The target is pyridoxal phosphate homeostasis protein.

Target sequence: MEVIGQRISAIKASLPEGVTLVAVSKFHPAEAIMQAYGSGHRIFGESRATELVNKAKELPDDIQWHFIGHLQTNKVRAVMPYVTCIHSIDSERLLRLVNTEAERIGRTVDVLLQVHVACEETKFGFTPEEFECLTSSGILSELSAVRVRGVMGMASNVDDNDRIAADFRLIKNMYDKLVEVLESSDGAPCDTISMGMSHDYRLAIECGSNMVRIGTTIFGEREY

Starting minibinder: DSDDEDEFARIERARGGGVSDAELERRAERFLLRVEEKAAETGEPNPALIDDTKEAIDDFYDF

This is the structural model for those sequences.
């Protein structure tokens, strides 16, 4: 655990300028998070609403919490006071609910649209066809409390770097289409491609990623 | 369906009990596919169970 600060500093030093690190803290105790925090890091990712809320109440309030896992509609209200960015918007229903809940408490919230390009059926998100429908429907101009900042995605879990790169390039292409559709009305640009994890983030960066989600390399094996 | 909820509970309990993360992910994936197929076939979805299973699958992605 005393090495967490060294690990996160080494990773950050290896990232190109302009690439943001989300330190994936799911299943790690508050003590481990505070070691990364002590190194100056402020952006942490969680995949379960209750875990995010409990940590946000216990830990310093200048942490920027990113929600990176499946967000259940019945848990949107609970995370809304604490979450900086929701990466996992994967349906129009969820997008509208997040907007409604942000309006209810008088805030804006950043979101990424999760896209599904990987071969695994359980790597959730909008398919390319669903994404085209969403972006051409006019819904993105109706959102008063949500700022759509870009996309999130995962490549296939395969031993084929050509396939992994193709997945990342498709995510980048979907991002480019989103940028073309969006007009910023509140000054926040659509500028984020969240892709790349512990095993493929270097290739993701080569393919256009500017936000990577790294857990095991920082915190070690998860404690369930 | 209570059998489905029992199976989900067994997957959750096994998480700390020596079963590998890869095997737990495969169990959760098979379970999700079965629950979604049953919901589509019968028109009787269990959306909370589907949501809980999707959340559990995301837990196993190795960031």
């Amino acid at each position: 655990m005393e090495v967490i600060g060294q690990r996160i500093s080494a990773i950050k030093a290896s990232l190109p300028e302009g690439v943001t690190l989300v330190a994936v803290s799911k299943f790690h105790p508050a003590e481990a998070i505070m070691q990364a925090y002590g190194s100056g890091h402020r952006i942490f990712g969680e995949s379960r609403a209750t875990e995010l809320v409990n940590k946000a109440k216990e830990l310093p309030d200048d942490i920027q919490w990113h929600f990176i896992g499946h967000l259940q509609t019945n848990k949107v209200r609970a995370v809304m006071p604490y979450v900086t960015c929701i990466h996992s918007i994967d349906s129009e229903r969820l997008l509208r609910l997040v907007n409604t809940e942000a309006e209810r408490i008088g805030r804006t919230v950043d979101v990424l649209l999760q896209v599904h390009v990987a071969c695994e059926e359980t790597k959730f998100g909008f398919t390319p066809e669903e994404f085209e429908c969403l972006t051409s429907s006019g819904i993105l101009s109706e959102l008063s409390a949500v700022r759509v900042r870009g996309v999130m995605g995962m490549a296939s879990n395969v031993d084929d770097n050509d396939r992994i790169a193709a997945d990342f390039r498709l995510i980048k292409n979907m991002y480019d289409k989103l940028v073309e559709v969006l007009e910023s009305s509140d000054g926040a640009p659509c500028d984020t491609i969240s892709m790349g994890m512990s095993h493929d983030y270097r290739l993701a960066i080569e393919c256009g990623s500017n936000m990577v989600r790294i857990g095991t390399t920082i915190f070690g094996e998860r404690e369930y | 369906d209570s059998d489905d909820e029992d199976e989900f509970a067994r997957i959750e309990r096994a998480r700390g009990g020596g079963v590998s993360d890869a095997e737990l992910e495969r169990r959760a994936e098979r379970f999700l596919l079965r629950v979604e197929e049953k919901a589509a076939e019968t028109g009787e979805p269990n959306p909370a169970l589907i949501d809980d299973t999707k959340e559990a699958i995301d837990d196993f992605y190795d960031f």

All structures and outcomes here are computed predictions, not experimental measurements.

## Mutant 1

Consider Glu55→Asp, Ile57→Val and Phe63→Met in the binder. On the target, Glu55 pairs with Arg48 and Lys75, Ile57 rests against Thr122 and Phe124, and Phe63 nestles among Val24, Ile68, Met197 and Arg213. Predicted binding is far worse than for the starting design, which remains the baseline. The mutant has no reliable pose. Shortening two helix 3 side chains and removing the terminal ring could each contribute.

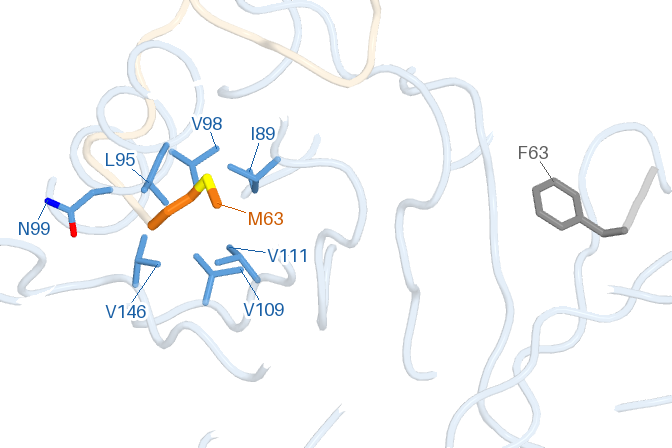
Phe63→Met overlaid on the baseline pose, with the old side chain gray, the new one orange, and target residues including Ile89, Leu95 and Val98 blue. In every panel, a dashed line is a polar contact in that particular model; a bond that most other predictions lack is treated as absent in the text.

## Mutant 2

Glu29→Tyr changes a helix 2 residue touching target Thr122, and Asp59→Lys a helix 3 residue salt-bridged to target Arg48. Given both, the mutant is expected to fall short of the baseline. Its placement is uncertain, but lysine beside Arg48 would plausibly turn attraction into repulsion.

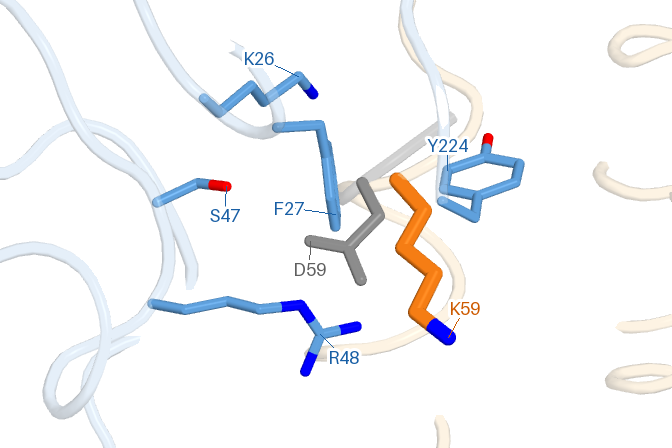
Asp59→Lys with target Lys26, Phe27 and Arg48.

## Mutant 3

Glu29→Pro, Leu32→Gln and Asp51→Asn replace residues that contact target Thr122, Phe124 and His70, respectively. The model suggests that they loosen binding greatly. No dependable complex emerges. Proline may disrupt helix 2, and glutamine is a polar substitute for leucine against a ring, but the effects cannot be separated.

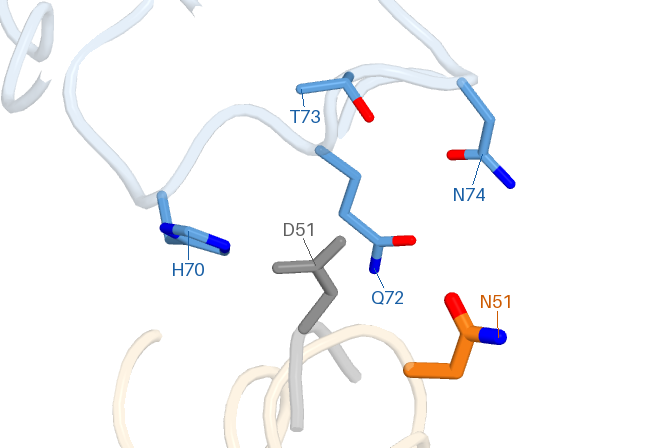
Asp51→Asn on the baseline pose, with target His70, Gln72, Thr73 and Asn74.

## Mutant 4

Phe60→Ile swaps a helix 3 residue that only grazes target Lys26, Arg222 and Tyr224. The mutant shows essentially unchanged predicted binding and is not kept. Ile60 hydrogen-bonds to Arg222 through its backbone, which needs no particular side chain. The ring probably contributes little here.

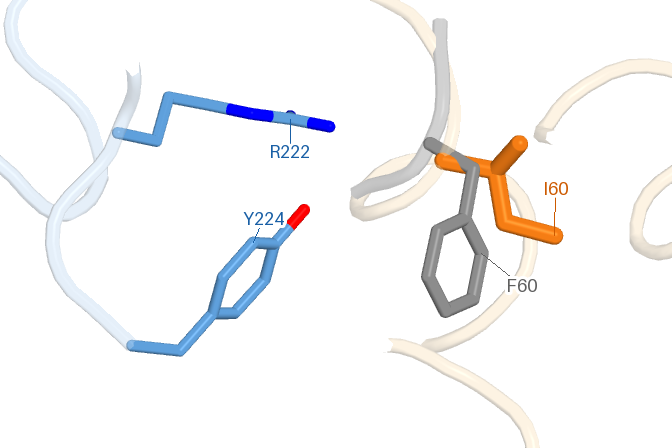
Phe60→Ile with target Arg222 and Tyr224.

## Mutant 5

This mutant combines Glu12→Met, Leu32→Glu and Lys54→Ala. Glu12 in helix 1 pairs with target Arg48, while Leu32 and Lys54 both lean on target Phe124, and Lys54 also on target His70. Taken together, the changes appear to strongly disfavor binding in the model. The binder cannot be placed reliably, though losing nonpolar cover around Phe124 is a reasonable suspect.

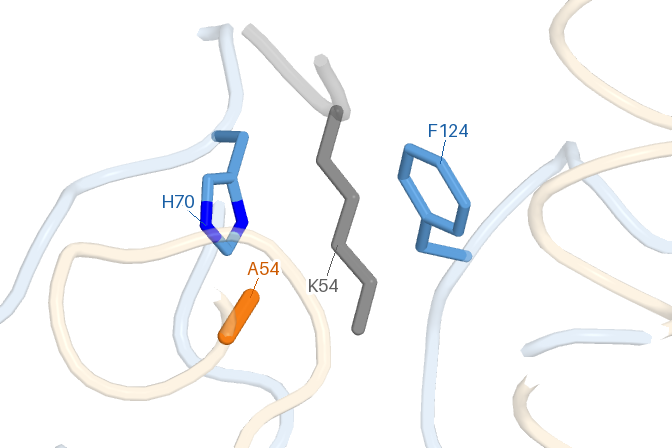
Lys54→Ala on the baseline pose, with target His70 and Phe124.

## Mutant 6

Asp52→Asn neutralizes a helix 3 residue that hydrogen-bonds to target Gln72. Think of it as a predicted upgrade, and the new baseline. Asn52 keeps that bond, while the bridges from Glu12 to target Arg48 and Glu55 to target Lys75 disappear. The contacts don't explain the gain, although one less charge might ease repulsion within this acidic helix.

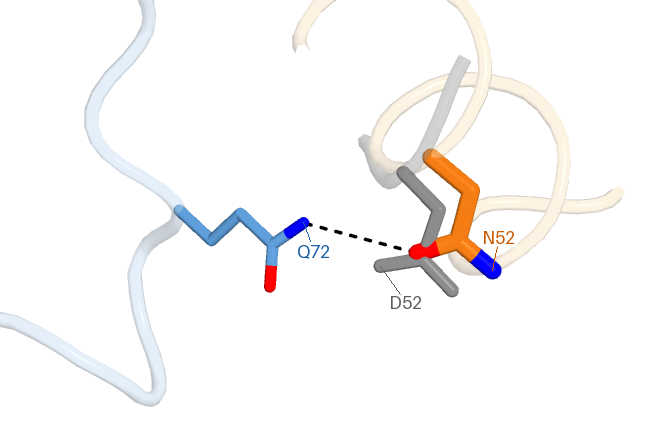
Asp52→Asn with target Gln72.

## Mutant 7

Consider Asp4→Phe with Tyr61→Arg. Asp4 in helix 1 has no lasting target contact, whereas Tyr61, in the C-terminal loop, lies against target Lys123 and Met154. The pair greatly improves predicted binding, and both changes are carried forward.

Arg61 keeps a backbone hydrogen bond to target Lys26 and lies against target Met154 and Met197, while Lys54 gains a bond to the backbone of target Lys123. Phe4 has no steady partner, so arginine's long, flexible side chain is the likelier cause, though this mutant cannot establish that.

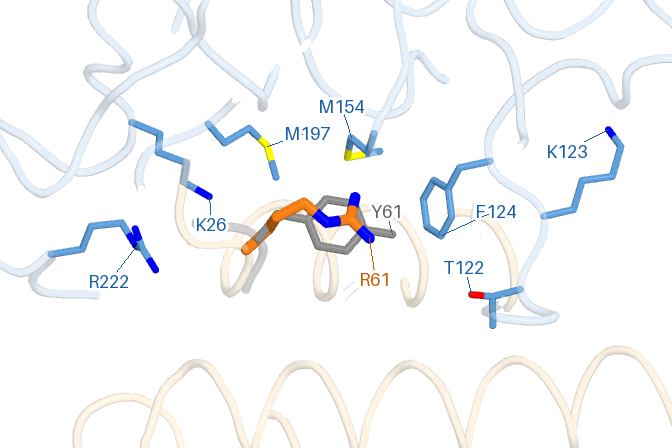
Tyr61→Arg with target Lys26, Lys123, Met154 and Met197.

## Mutant 8

Arg15→Tyr alters a loop residue that touches target Tyr224 and sits near the like charge of target Arg48. Ile57→Trp enlarges a residue resting on target Phe124. Given both, expected binding falls far below the baseline. There is no trustworthy pose to inspect, but tryptophan may be too bulky between helix 3 and Phe124.

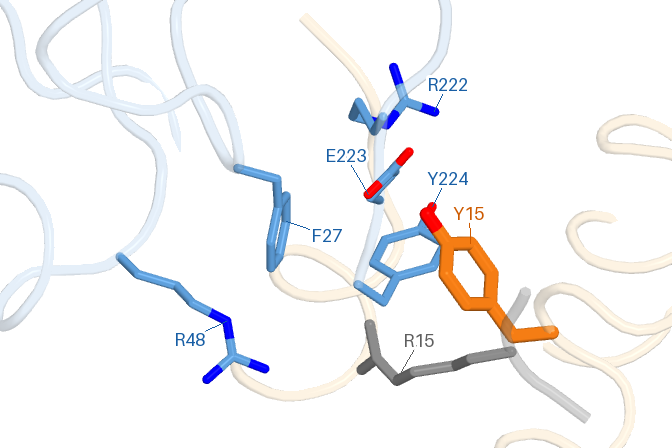
Arg15→Tyr on the baseline pose, with target Phe27, Arg48 and Tyr224.

## Mutant 9

Here the changes are Leu32→Asp, Asp58→Phe and Asp59→Tyr. On the target, Leu32 covers Thr122 and Phe124, Asp58 touches Gly69 and hydrogen-bonds to the His70 backbone, and Asp59 pairs with Arg48. Modeling suggests much looser binding, with no settled binding mode. Rings probably fit poorly where small acids make close polar contacts, and aspartate is an unlikely partner for Phe124.

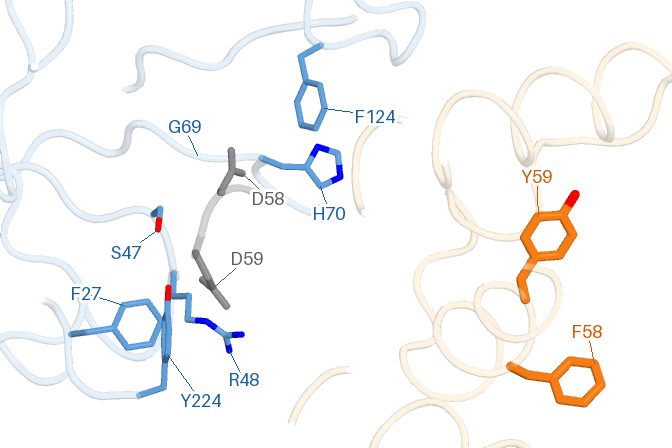
Asp58→Phe and Asp59→Tyr on the baseline pose, with target Arg48, Gly69 and His70.

## Mutant 10

Phe31→Leu and Pro47→Glu change residues with no consistent target contact, while Glu37→Arg reverses a helix 2 charge close to target Glu121. The mutant shows improved predicted binding, and all three changes join the baseline.

Arg37 forms a salt bridge with Glu121, and neighboring Glu36 now engages target Lys123. Asp62 also pairs with target Arg222. Leu31 still lacks a partner, and Glu47 only brushes target Arg93. Turning repulsion into attraction is the simplest explanation, although Arg37 is not tested alone.

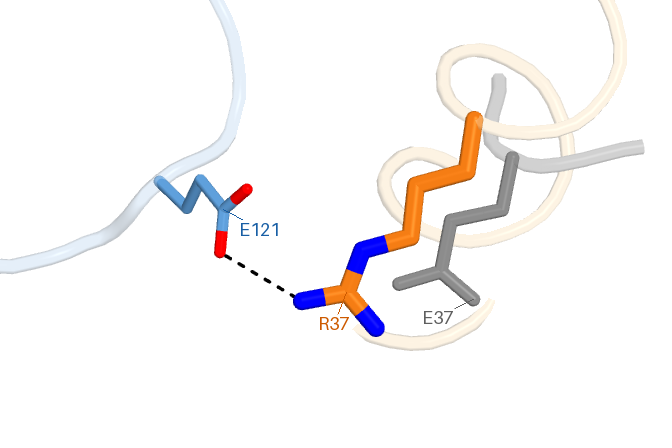
Glu37→Arg with target Glu121.

## Mutant 11

Asp21→Glu lengthens a helix 2 acid that bonds to target Arg222 and Tyr224. Asp51→Leu replaces a helix 3 acid that hydrogen-bonds to target His70 and touches target Gln72. Taken as a pair, they appear to disfavor predicted binding heavily.

Glu21 preserves the old interactions, but Leu51 retains only Gln72, and Glu36 lets go of target Lys123. Leucine's side chain cannot hydrogen-bond, so losing His70 is the leading suspect.

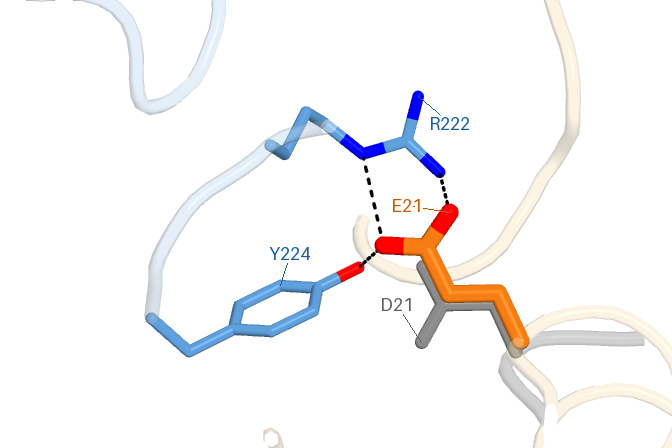
Asp21→Glu with target Arg222 and Tyr224.

## Mutant 12

Asp21→Ile changes the same partner of target Arg222 and Tyr224. It comes with Lys54→Arg, where the lysine touches target His70 and Phe124 and bonds to the backbone of target Lys123. Think of the combination as a predicted downgrade.

Ile21 contacts target Phe27 and Arg222 without the polar bonds, and Arg54 keeps its packing but loses the backbone bond. New salt bridges from Glu12 to target Arg48 and Arg15 to target Glu51 apparently fail to compensate.

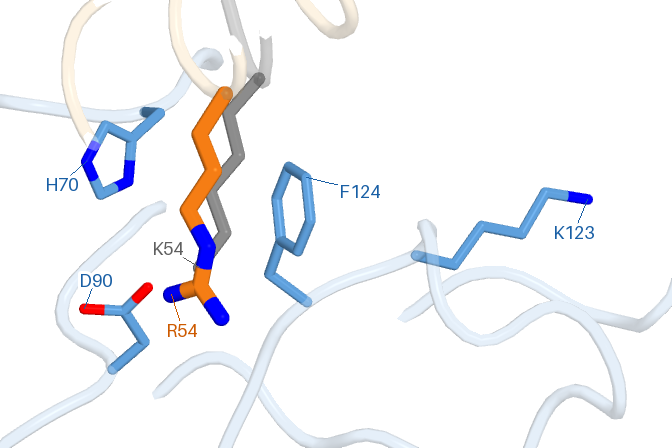
Lys54→Arg with target His70, Asp90, Lys123 and Phe124.

## Mutant 13

Consider Leu33→Val, Asp58→Thr and Arg61→Trp. On the target, Leu33 touches Glu121, Asp58 bonds to the His70 backbone, and Arg61 meets Met154 and Met197. Together the changes worsen predicted binding.

Val33 hardly reaches Glu121, Thr58 loses the His70 bond, and Trp61 trades Met197 for target Lys123 and Phe124. The binder's Arg37 also loses its salt bridge, so several losses may add up.

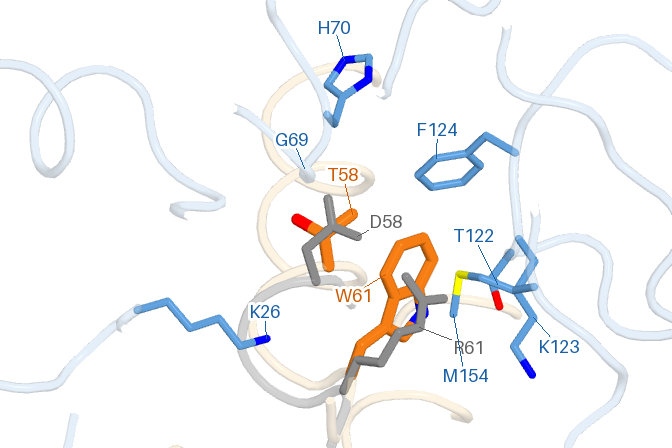
Arg61→Trp and Asp58→Thr with target Gly69, His70, Phe124 and Met154.

## Mutant 14

Asp59→Thr replaces the acid that pairs with target Arg48 and rests against target Phe27. Given this change, the mutant is expected to bind less well than the baseline. Thr59 still touches both residues, but its salt bridge is gone, as is the one from Glu55 to Arg48. Since the packing survives, the negative charge is probably what matters.

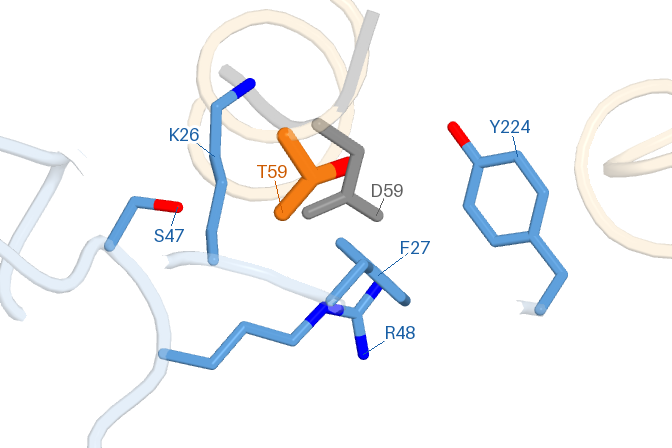
Asp59→Thr with target Lys26, Phe27 and Arg48.

## Mutant 15

Arg61→Tyr restores the starting residue where arginine contacts target Met154 and Met197. Taken on its own, it appears to disfavor binding sharply in the model.

Tyr61 touches target Lys123 and Met154 but, like tryptophan, misses Met197. Helix 2 contacts also shift: Glu25 and Glu29 pair with Lys123, while Leu32 and Leu33 leave target Phe124 and Glu121. This single change supports Arg61 as the main source of the gain in mutant 7, perhaps because it reaches Met197 as neither ring does.

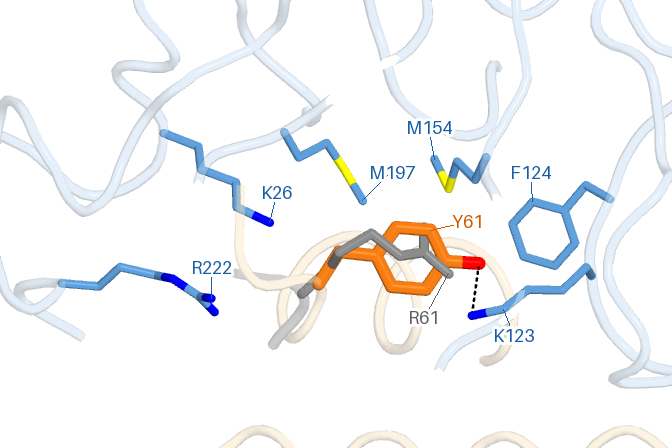
Arg61→Tyr with target Lys123, Met154 and Met197.

## The resulting design

Mutant 10 is the best overall, with far better predicted binding than the start and a confidently modeled interface. It carries Asp4→Phe, Phe31→Leu, Glu37→Arg, Pro47→Glu, Asp52→Asn and Tyr61→Arg.

Final sequence: DSDFEDEFARIERARGGGVSDAELERRAERLLLRVERKAAETGEPNEALIDNTKEAIDDFRDF

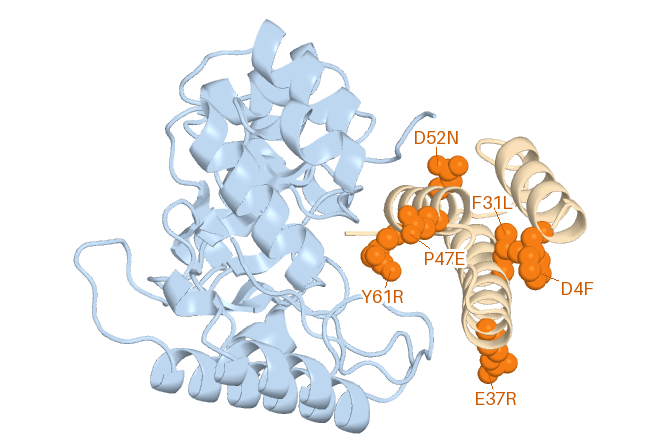
The final complex, with the target pale blue, the binder pale orange and side chains that differ from the start as orange spheres.

The predictions favor an interface carried by helix 3 and the C-terminal loop, with support from helix 2. Single changes give the firmest preferences: arginine at 61 against target Met154 and Met197, aspartate at 59 for target Arg48, and asparagine over aspartate at 52. Position 60 tolerates isoleucine.

Contacts and combined changes suggest the rest. They favor aspartates at 51 and 58 for target His70, acids at 21 and 62 for target Arg222, and a positive charge at 37 opposite target Glu121. They also favor keeping Leu32, Lys54 and Ile57 around target Phe124, and Phe63 in its largely hydrophobic pocket. The changes to avoid, by these predictions, are aromatic rings at 61 and loss of the acid at 59, and more tentatively extra bulk at 57 or 58, polar residues at 32 and proline within helix 2.